Nanobody variants against a Nostocales SET domain-containing protein

The target is a SET domain-containing protein from Nostocales, possibly one domain of it, with the sequence: MLVFRDTETKGRGIFAQQDFAKGDLIERAAVIVIPKQQVKLITKTVLLNYYFGWHGESGAIGLGFASLFNHSYHPNAVYIKNFAKNVIDIVAHQYIREGQEITINYNGQVDDISPVWFDVEE

Its binding site combines strands, helical segments and loops. The binder is a 117-residue nanobody that starts as: QWQLVESGGGLVQAGGSLRLSCTASGFTFELYNMGWYRQTAGNEREWVAFIFASGTTKYADSVKGRFTISRDNAKNTVYLQMNSLKPEDTAVYYCAAKQPGISDKSWGQGTPVTVSS

Predicted structure:
Amino acid sequence: MLVFRDTETKGRGIFAQQDFAKGDLIERAAVIVIPKQQVKLITKTVLLNYYFGWHGESGAIGLGFASLFNHSYHPNAVYIKNFAKNVIDIVAHQYIREGQEITINYNGQVDDISPVWFDVEE
Amino acid sequence: QWQLVESGGGLVQAGGSLRLSCTASGFTFELYNMGWYRQTAGNEREWVAFIFASGTTKYADSVKGRFTISRDNAKNTVYLQMNSLKPEDTAVYYCAAKQPGISDKSWGQGTPVTVSS
């Protein structure tokens, strides 16, 4: 169970409403696939901030909470793309206690420290 | 189909300079963020420099002031100008391409750079 909320000290985020063990499926989200020919158009909109790269230069917008998880260089979850089923699985990378924010690394690999397009505050 | 081809590596003495190039094909280059990584034997690849599709650049602390990343969208090419090279810069250098947003990277084959003392 997940909740989307603001906090006094940081912007919005997705928070656990239960404990998750490492390897637990947190969410399986369907995606809206954006054909290659339309990708340039959506990257000129606010959707650039929620956009997943997809197969063959296409893109995807995750339904549910998939596009709303915040970035961390020390994430507690990973995203896994399933191109065949057009879903994104959010999976616990470590134990997550109820009330903790759930985060992913926007660069795909949990240990990738390369930059994202915005300033990261940890 | 997708290709990133690095060139310009080689042997250079400490204090010298090299310019690496990475030519891209098979994708819409101007929409992609581009980066350079390097890898020494027995270690994981480390990020070196990144240039966004917008032209904004970012650098790892170990190379700030010495390395400059740039791109030429007309030639589908990203460059890494490496000045004041140190033996610690010895590595295989990899070009990477990344769609904007939340995505993994695609990699080139690498070009070796050796900096002798």
């Amino acid at each position: 169970m997940l909740v989307f909320r603001d906090t006094e000290t940081k912007g919005r985020g997705i928070f656990a409403q239960q404990d998750f063990a490492k390897g637990d499926l947190i969410e399986r989200a369907a995606v809206i696939v954006i054909p290659k020919q339309q990708v340039k158009l959506i990257t000129k909109t606010v959707l650039l901030n929620y956009y997943f790269g997809w197969h063959g230069e296409s893109g995807a917008i995750g339904l549910g909470f998939a596009s709303l998880f915040n970035h961390s260089y020390h994430p507690n979850a990973v995203y896994i793309k399933n191109f065949a089923k057009n879903v994104i699985d959010i999976v616990a990378h470590q134990y997550i206690r109820e009330g903790q924010e759930i985060t992913i690394n926007y660069n795909g690999q949990v240990d990738d420290i390369s930059p994202v397009w915005f300033d990261v505050e940890e | 189909q997708w290709q990133l081809v690095e060139s310009g590596g080689g042997l250079v003495q400490a204090g010298g300079s090299l310019r690496l190039s990475c030519t891209a094909s098979g994708f819409t280059f101007e929409l992609y963020n581009m980066g350079w990584y390097r890898q020494t034997a027995g270690n994981e690849r480390e990020w070196v420099a990144f240039i966004f599709a917008s032209g904004t650049t970012k650098y790892a602390d170990s190379v700030k002031g010495r390395f400059t990343i740039s791109r030429d969208n007309a030639k589908n090419t990203v460059y890494l100008q490496m000045n004041s090279l140190k033996p610690e810069d010895t590595a295989v250098y990899y070009c990477a391409a990344k769609q904007p947003g939340i995505s993994d990277k695609s990699w080139g084959q690498g070009t070796p750079v050796t900096v002798s003392s």

Numbering runs sequentially along each chain and follows no antibody scheme. The binder's CDR3 loop lies against target Tyr51, Phe52, Gly53, Tyr79 and Tyr106. CDR1 faces target Lys40 and Glu57, while CDR2 and the framework meet the target loop from Asp112 to Trp117. All structures and outcomes here come from computation rather than measurement. Each variant is compared with the parent sequence, the best design up to that point.

With S103G on the binder, predicted affinity about matches that of the parent sequence, which is retained. This CDR3 position keeps its backbone hydrogen bond to target Tyr106, and glycine adds one to target Tyr79. The serine side chain appears dispensable.

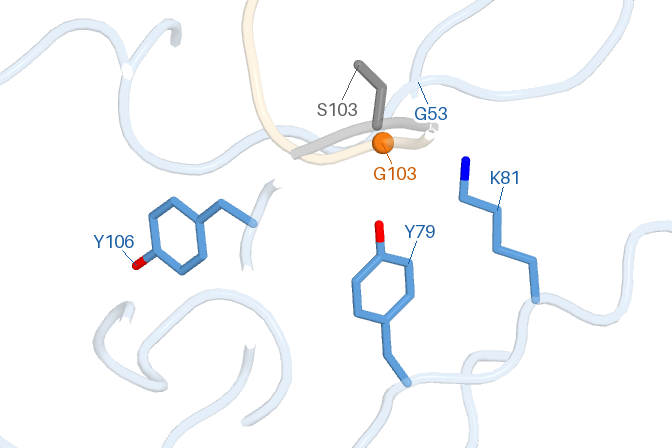
S103G near target Gly53, Tyr79, Lys81 and Tyr106, with old side chains gray, new ones orange and target residues blue. Dashes in these pictures mark polar contacts in a single prediction; the discussion ignores those that don't recur across predictions.

Y32K leaves the nanobody a stronger predicted binder and is carried forward. In CDR1, Tyr32 rests against target Glu57. Lysine preserves that packing and adds a salt bridge, so pairing a positive charge with the carboxylate probably explains the gain.

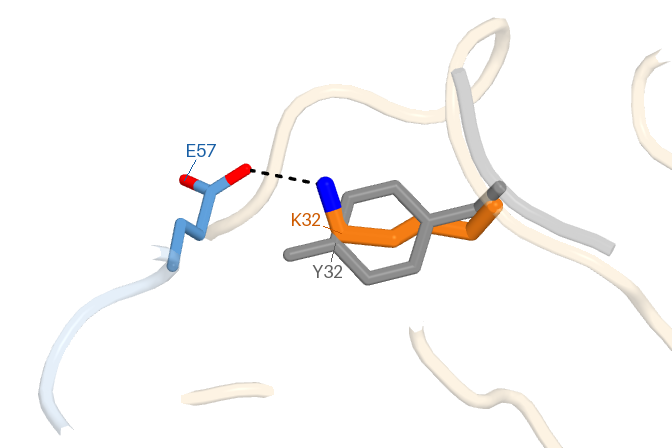
Y32K beside target Glu57.

Carrying I102P, the binder is expected to bind the target less readily, and the change is dropped. Like Ile102, proline in CDR3 contacts target Phe52, Tyr79 and Tyr106, but the backbone hydrogen bonds to target Tyr51 and Gly53 disappear. Proline has no amide hydrogen and restricts the chain, which likely spoils this pairing.

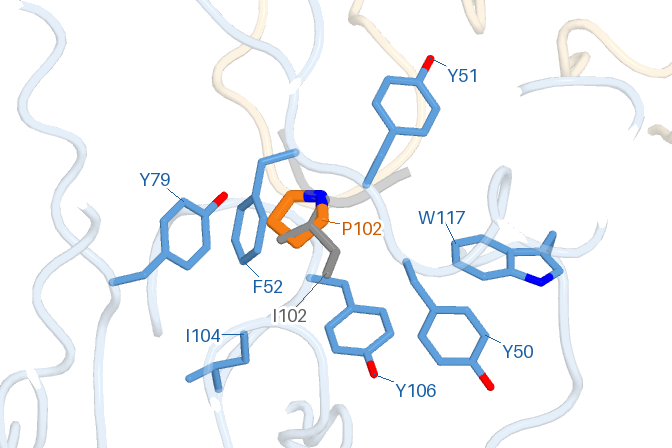
I102P among target Tyr51, Phe52, Tyr79 and Tyr106.

In the D104L variant, the binder's modelled hold on the target is far weaker, so the parent sequence stands. Asp104 in CDR3 forms a salt bridge with target Lys81 and a backbone hydrogen bond to target Tyr79. Leucine cannot pair charges, but the variant yields no reliable complex, leaving the cause uncertain.

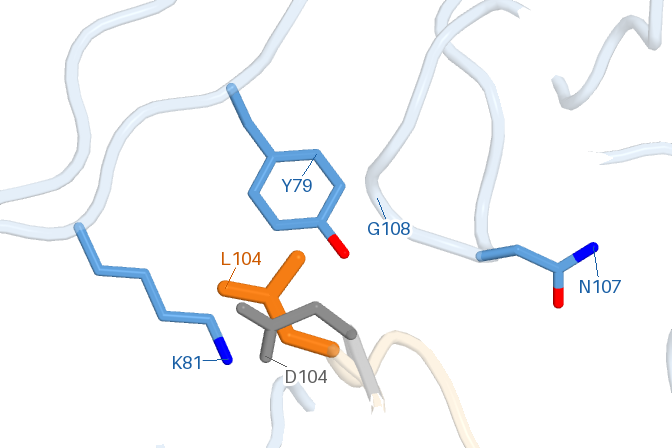
D104L near target Tyr79, Lys81 and Asn107.

The complex with the binder bearing K58L/G101I is predicted to be far looser, and neither change is kept. Lys58 in CDR2 lies against target Pro115, and Gly101 in CDR3 only grazes target Leu48, Tyr51, Tyr106 and Trp117. The variant cannot be placed with confidence, and the effects of its changes cannot be separated.

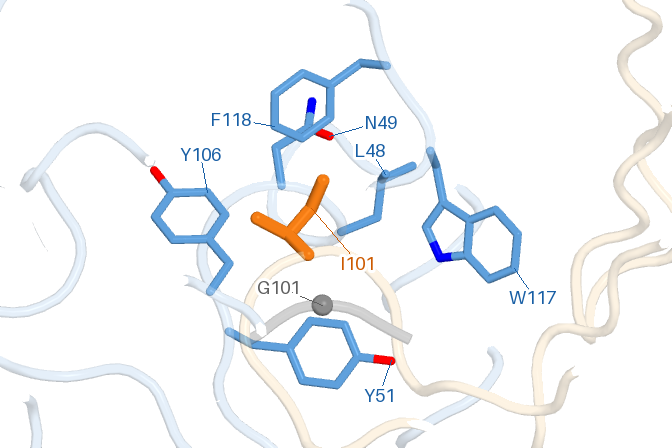
G101I near target Leu48, Tyr51, Tyr106 and Trp117.

With S103Q on the binder, computed affinity falls far below that of the parent sequence, so serine stays. Ser103 pairs its backbone with target Tyr106, whereas the glutamine variant has no dependable binding geometry. Since glycine is tolerated, the longer side chain may simply lack room.

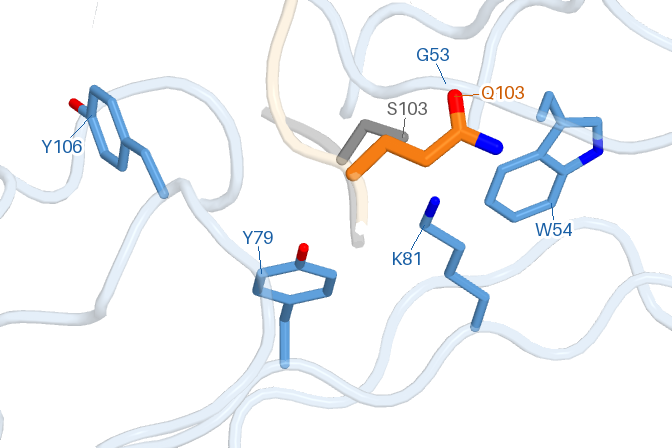
S103Q near target Gly53, Tyr79, Lys81 and Tyr106.

P100G/S103D makes for a weaker predicted binder and is set aside. In CDR3, Gly100 loses the backbone hydrogen bond that proline makes to target Tyr51. Asp103 keeps the pairing with target Tyr106 and gains a salt bridge to target Lys81, while binder Thr28 loses its bonds to target Glu57. A more flexible loop or added bulk at position 103 could outweigh the new charge pair.

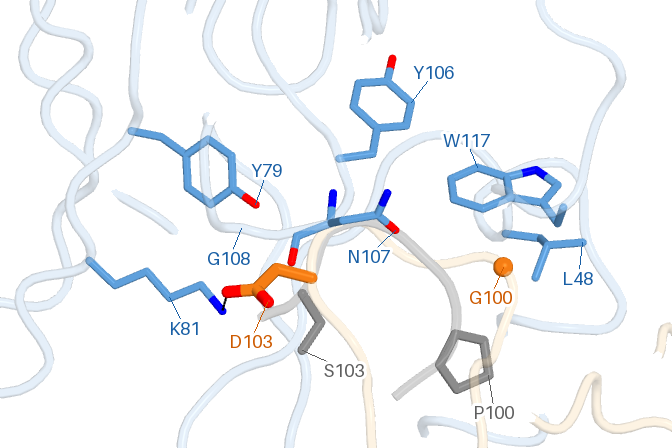
P100G/S103D near target Leu48, Tyr79, Lys81 and Tyr106.

Carrying I102K, the binder is predicted to bind far more readily, and this variant becomes the parent sequence. Lysine retains isoleucine's backbone pairing with target Tyr51 and Gly53 and its packing against target Phe52, Tyr79 and Tyr106. It also forms hydrogen bonds to the backbone of target Asn49 and Tyr50. The pocket seems to suit a long hydrocarbon stem that passes the aromatic rings and delivers an amino group to backbone carbonyls.

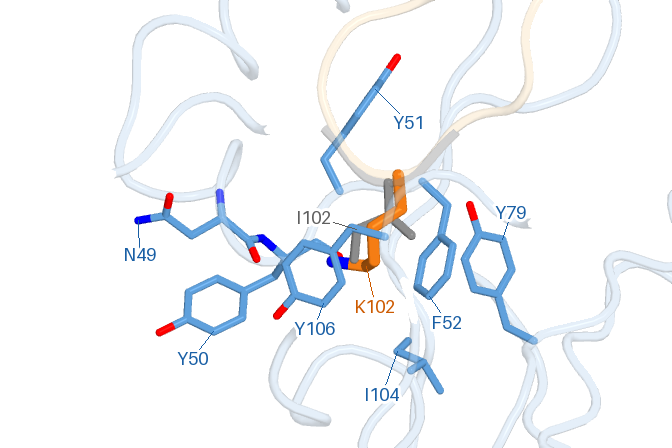
I102K among target Asn49, Tyr50, Phe52, Tyr79 and Tyr106.

In the G101Y variant, the binder's computed hold is weaker, and glycine is retained. Tyrosine packs against target Leu48, Tyr51 and Trp117, which glycine hardly reaches. However, neighbouring binder Lys102 loses its backbone bond to target Tyr51 and its contact with target Tyr79, suggesting that the ring shifts the loop.

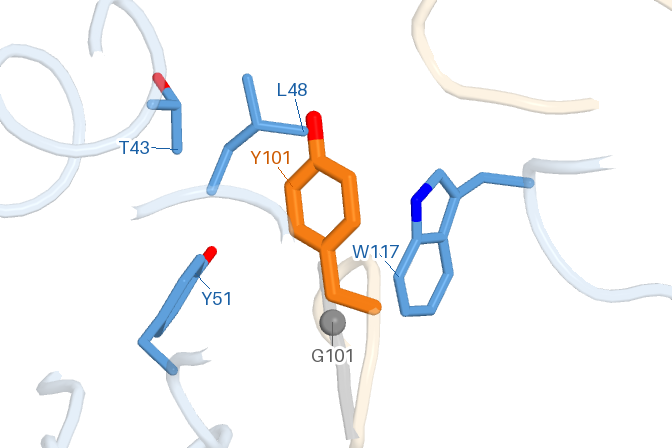
G101Y near target Thr43, Leu48, Tyr51 and Trp117.

The complex formed with E30R/K102I is expected to be looser, so the parent sequence stands. Neither glutamate nor arginine at CDR1 position 30 touches the target consistently. Restoring Ile102 removes the hydrogen bonds to target Asn49 and Tyr50. That is the likely cause given the result for I102K alone, though E30R may also have an effect.

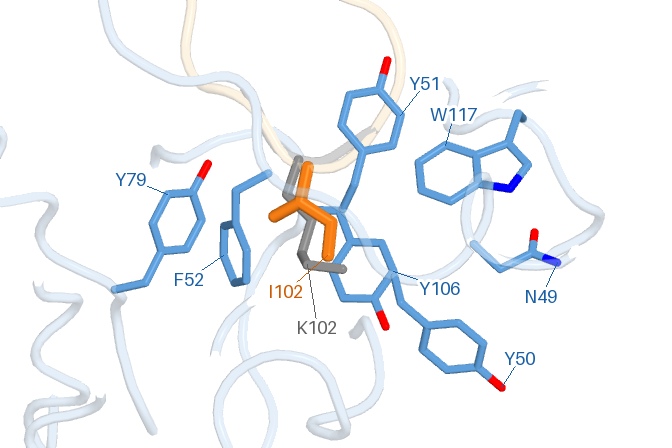
K102I among target Asn49, Tyr50, Phe52 and Tyr106.

With F52Y on the binder, predicted affinity drops sharply, and the change is discarded. This CDR2 ring still lies against target Val116 and Trp117, and tyrosine adds a hydrogen bond to the Val116 backbone. The local contacts do not explain the drop. Binder Ser103 does lose its bonds to target Tyr79 and Tyr106, so the hydroxyl may alter how the whole nanobody sits.

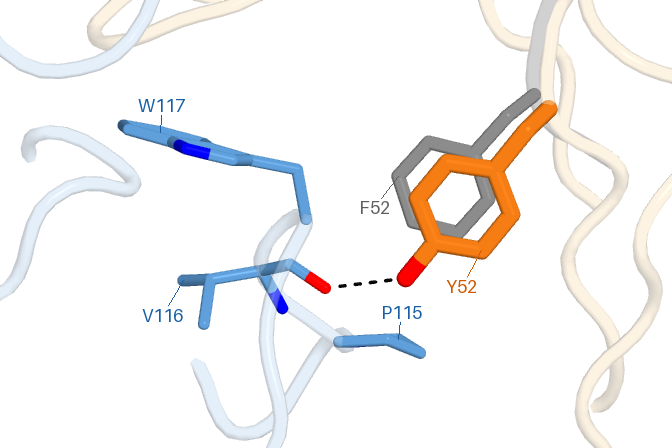
Binder F52Y beside target Pro115, Val116 and Trp117.

G26K/S103T leaves a far weaker binder in the models and is not adopted. Gly26 in CDR1 brushes target Glu57, and lysine finds no lasting partner. Thr103 contacts target Tyr51 in place of serine's bonds to target Tyr79 and Tyr106. Binder Thr28 and Leu31 also release target Glu57 and Lys40, respectively, so either change could contribute.

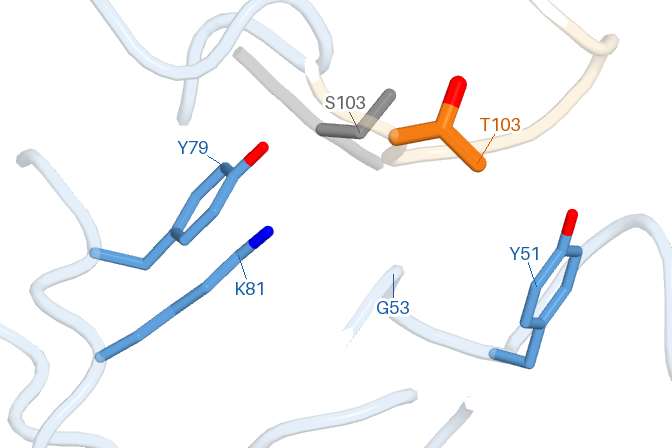
S103T near target Tyr51, Gly53, Tyr79 and Lys81.

Carrying Q99M/K102P, the binder is expected to bind far less readily, and both changes are dropped. In the parent CDR3, Gln99 forms hydrogen bonds to the backbone of target Trp54 and Gly56, and Lys102 occupies the aromatic pocket. The variant gives no trustworthy complex. Neither new side chain can donate a hydrogen bond, and proline is already unfavorable in I102P, but each change's share is unknown.

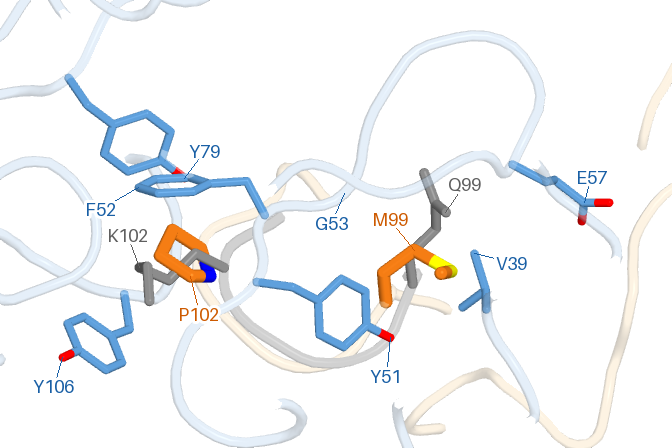
Q99M/K102P near target Tyr51, Phe52, Gly53 and Glu57.

In the S103W variant, the predicted hold on the target is far weaker, and serine remains. Tryptophan forms a hydrogen bond to target Tyr51 and lies against target Tyr51, Gly53 and Glu57, but the backbone bonds to target Tyr79 and Tyr106 are gone. Binder Gln99 also loses target Gly53 and Trp54, as though displaced by the large ring.

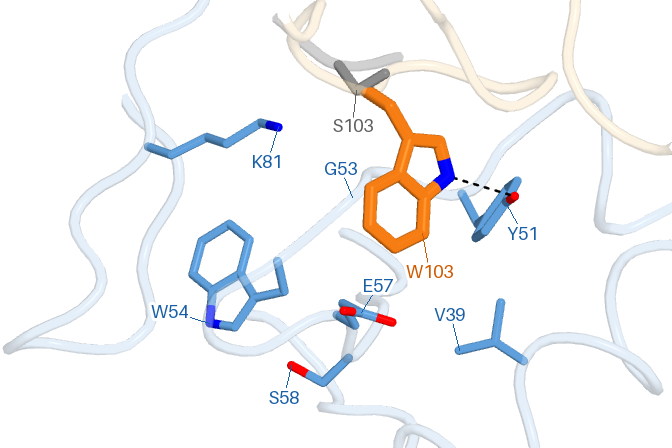
S103W near target Tyr51, Gly53, Trp54 and Glu57.

The modelled complex with S103T alone is looser than with the parent sequence, which is kept. Threonine again trades the bonds to target Tyr79 and Tyr106 for packing, here against target Tyr51 and Gly53. Even an added methyl branch appears enough to unseat this stretch of backbone.

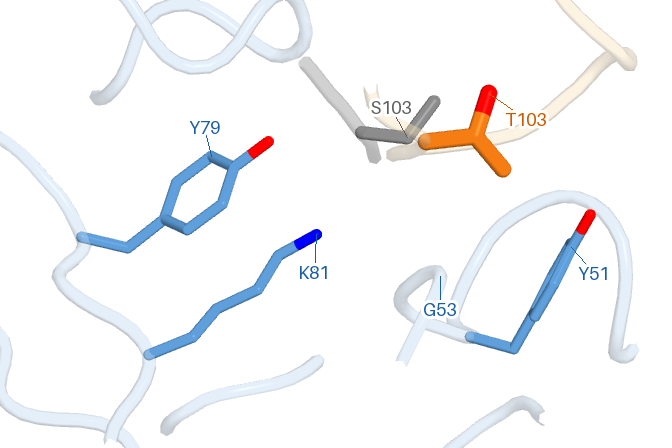
S103T beside target Tyr51, Gly53, Tyr79 and Lys81.

With D104L on the current parent sequence, computed affinity decreases greatly, so aspartate stays. Here Asp104 only skims target Lys81 and Asn107 to Gln109, while leucine packs against target Gly108 and Gln109. A lost salt bridge therefore cannot explain both D104L results. Aspartate may instead support the loop's shape or suit a solvent-exposed position.

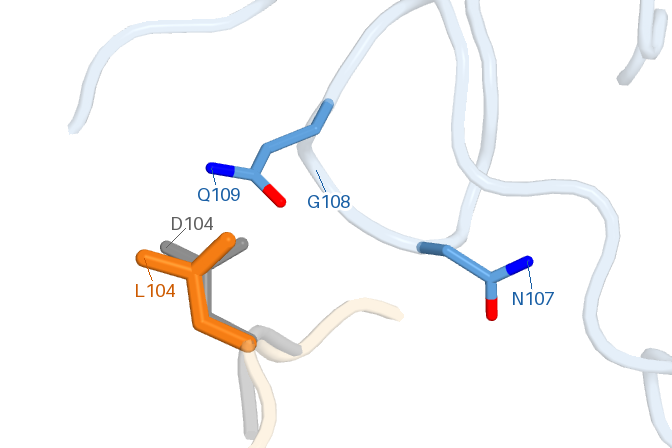
D104L near target Asn107, Gly108 and Gln109.

K98Q leaves an about equally good predicted binder, and the parent sequence is unchanged. Lys98 in CDR3 makes only glancing contact with target Asn107, whereas glutamine forms a hydrogen bond to it. The new bond brings no clear benefit, and the positive charge seems unnecessary.

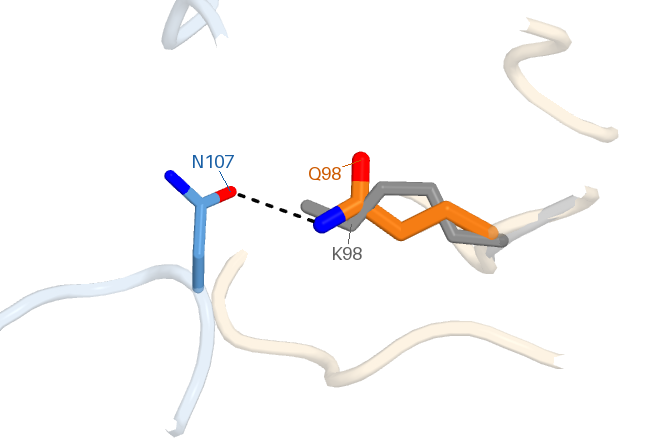
K98Q beside target Asn107.

Carrying E30D/K98S, the binder is predicted to bind more readily, and both changes are kept. Asp30 just reaches target Lys40, where glutamate has no stable contact, and Ser98 gives up lysine's light touch on target Asn107. These contacts do not explain the gain. Elsewhere, binder Trp47 and Lys58 gain hydrogen bonds to the backbone of target Ile113 and Phe118, respectively, suggesting an indirect effect that cannot be assigned to either change.

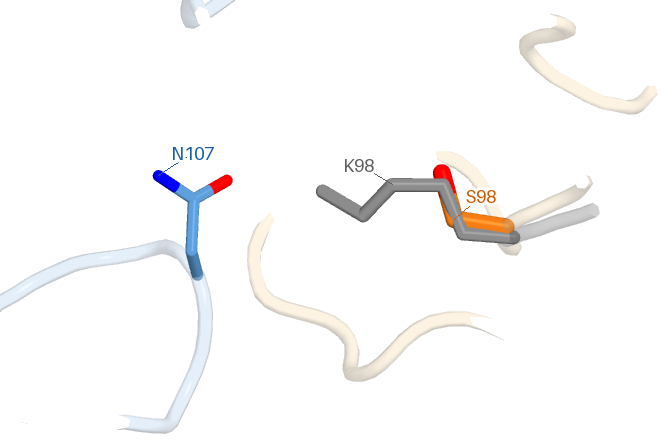
K98S beside target Asn107.

In the K105Y variant, the binder's modelled hold is weaker, and lysine is retained. Lys105 in CDR3 forms a salt bridge with target Asp112 and a hydrogen bond to target Asn107. Tyrosine makes only marginal contact with target Asn107, Ser114 and Pro115, so the lost polar interactions probably account for the decline.

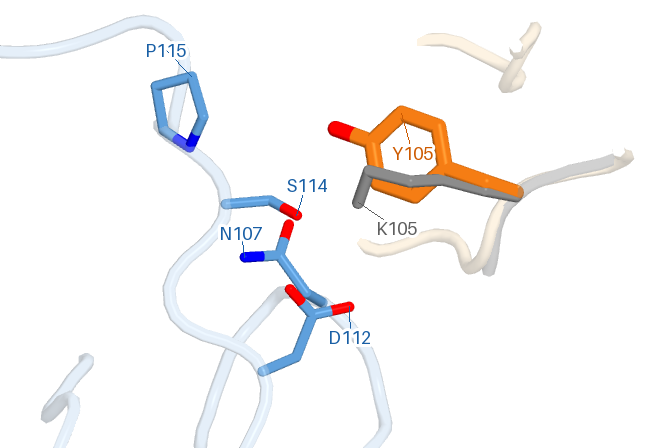
K105Y near target Asn107, Asp112, Ser114 and Pro115.

The best design overall carries E30D/Y32K/K98S/I102K. Its interface is modelled with confidence, and it is predicted to bind far better than the starting nanobody. Its sequence is: QWQLVESGGGLVQAGGSLRLSCTASGFTFDLKNMGWYRQTAGNEREWVAFIFASGTTKYADSVKGRFTISRDNAKNTVYLQMNSLKPEDTAVYYCAASQPGKSDKSWGQGTPVTVSS

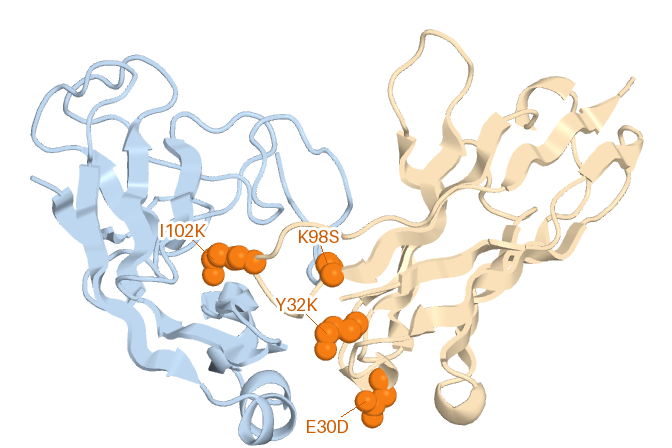
The final complex, with the target pale blue, the binder pale orange and the side chains changed by E30D/Y32K/K98S/I102K as orange spheres.

The predictions favor a binder whose CDR3 pairs its backbone with target Tyr51, Gly53 and Tyr106. Lysine is preferred at binder position 102, where it packs among the target's aromatic rings and reaches the backbone of target Asn49 and Tyr50. Its neighbours do best when small, with glycine at 101 and serine or glycine at 103, and aspartate is favored over leucine at 104. Positive charges suit the acidic parts of the site, with binder Lys32 meeting target Glu57 and binder Lys105 meeting target Asp112. Binder Trp47, Phe50, Phe52 and Lys58 cover the target loop from Ile113 to Asp119, while binder Asp30 and Ser98 are supported only as a pair.

The predictions disfavor proline at binder position 102, larger or branched side chains at 101 and 103, and tyrosine at 52 or 105. Several weaker variants gain local contacts while losing CDR3 backbone bonds, so added contacts look most promising when they leave that pairing intact.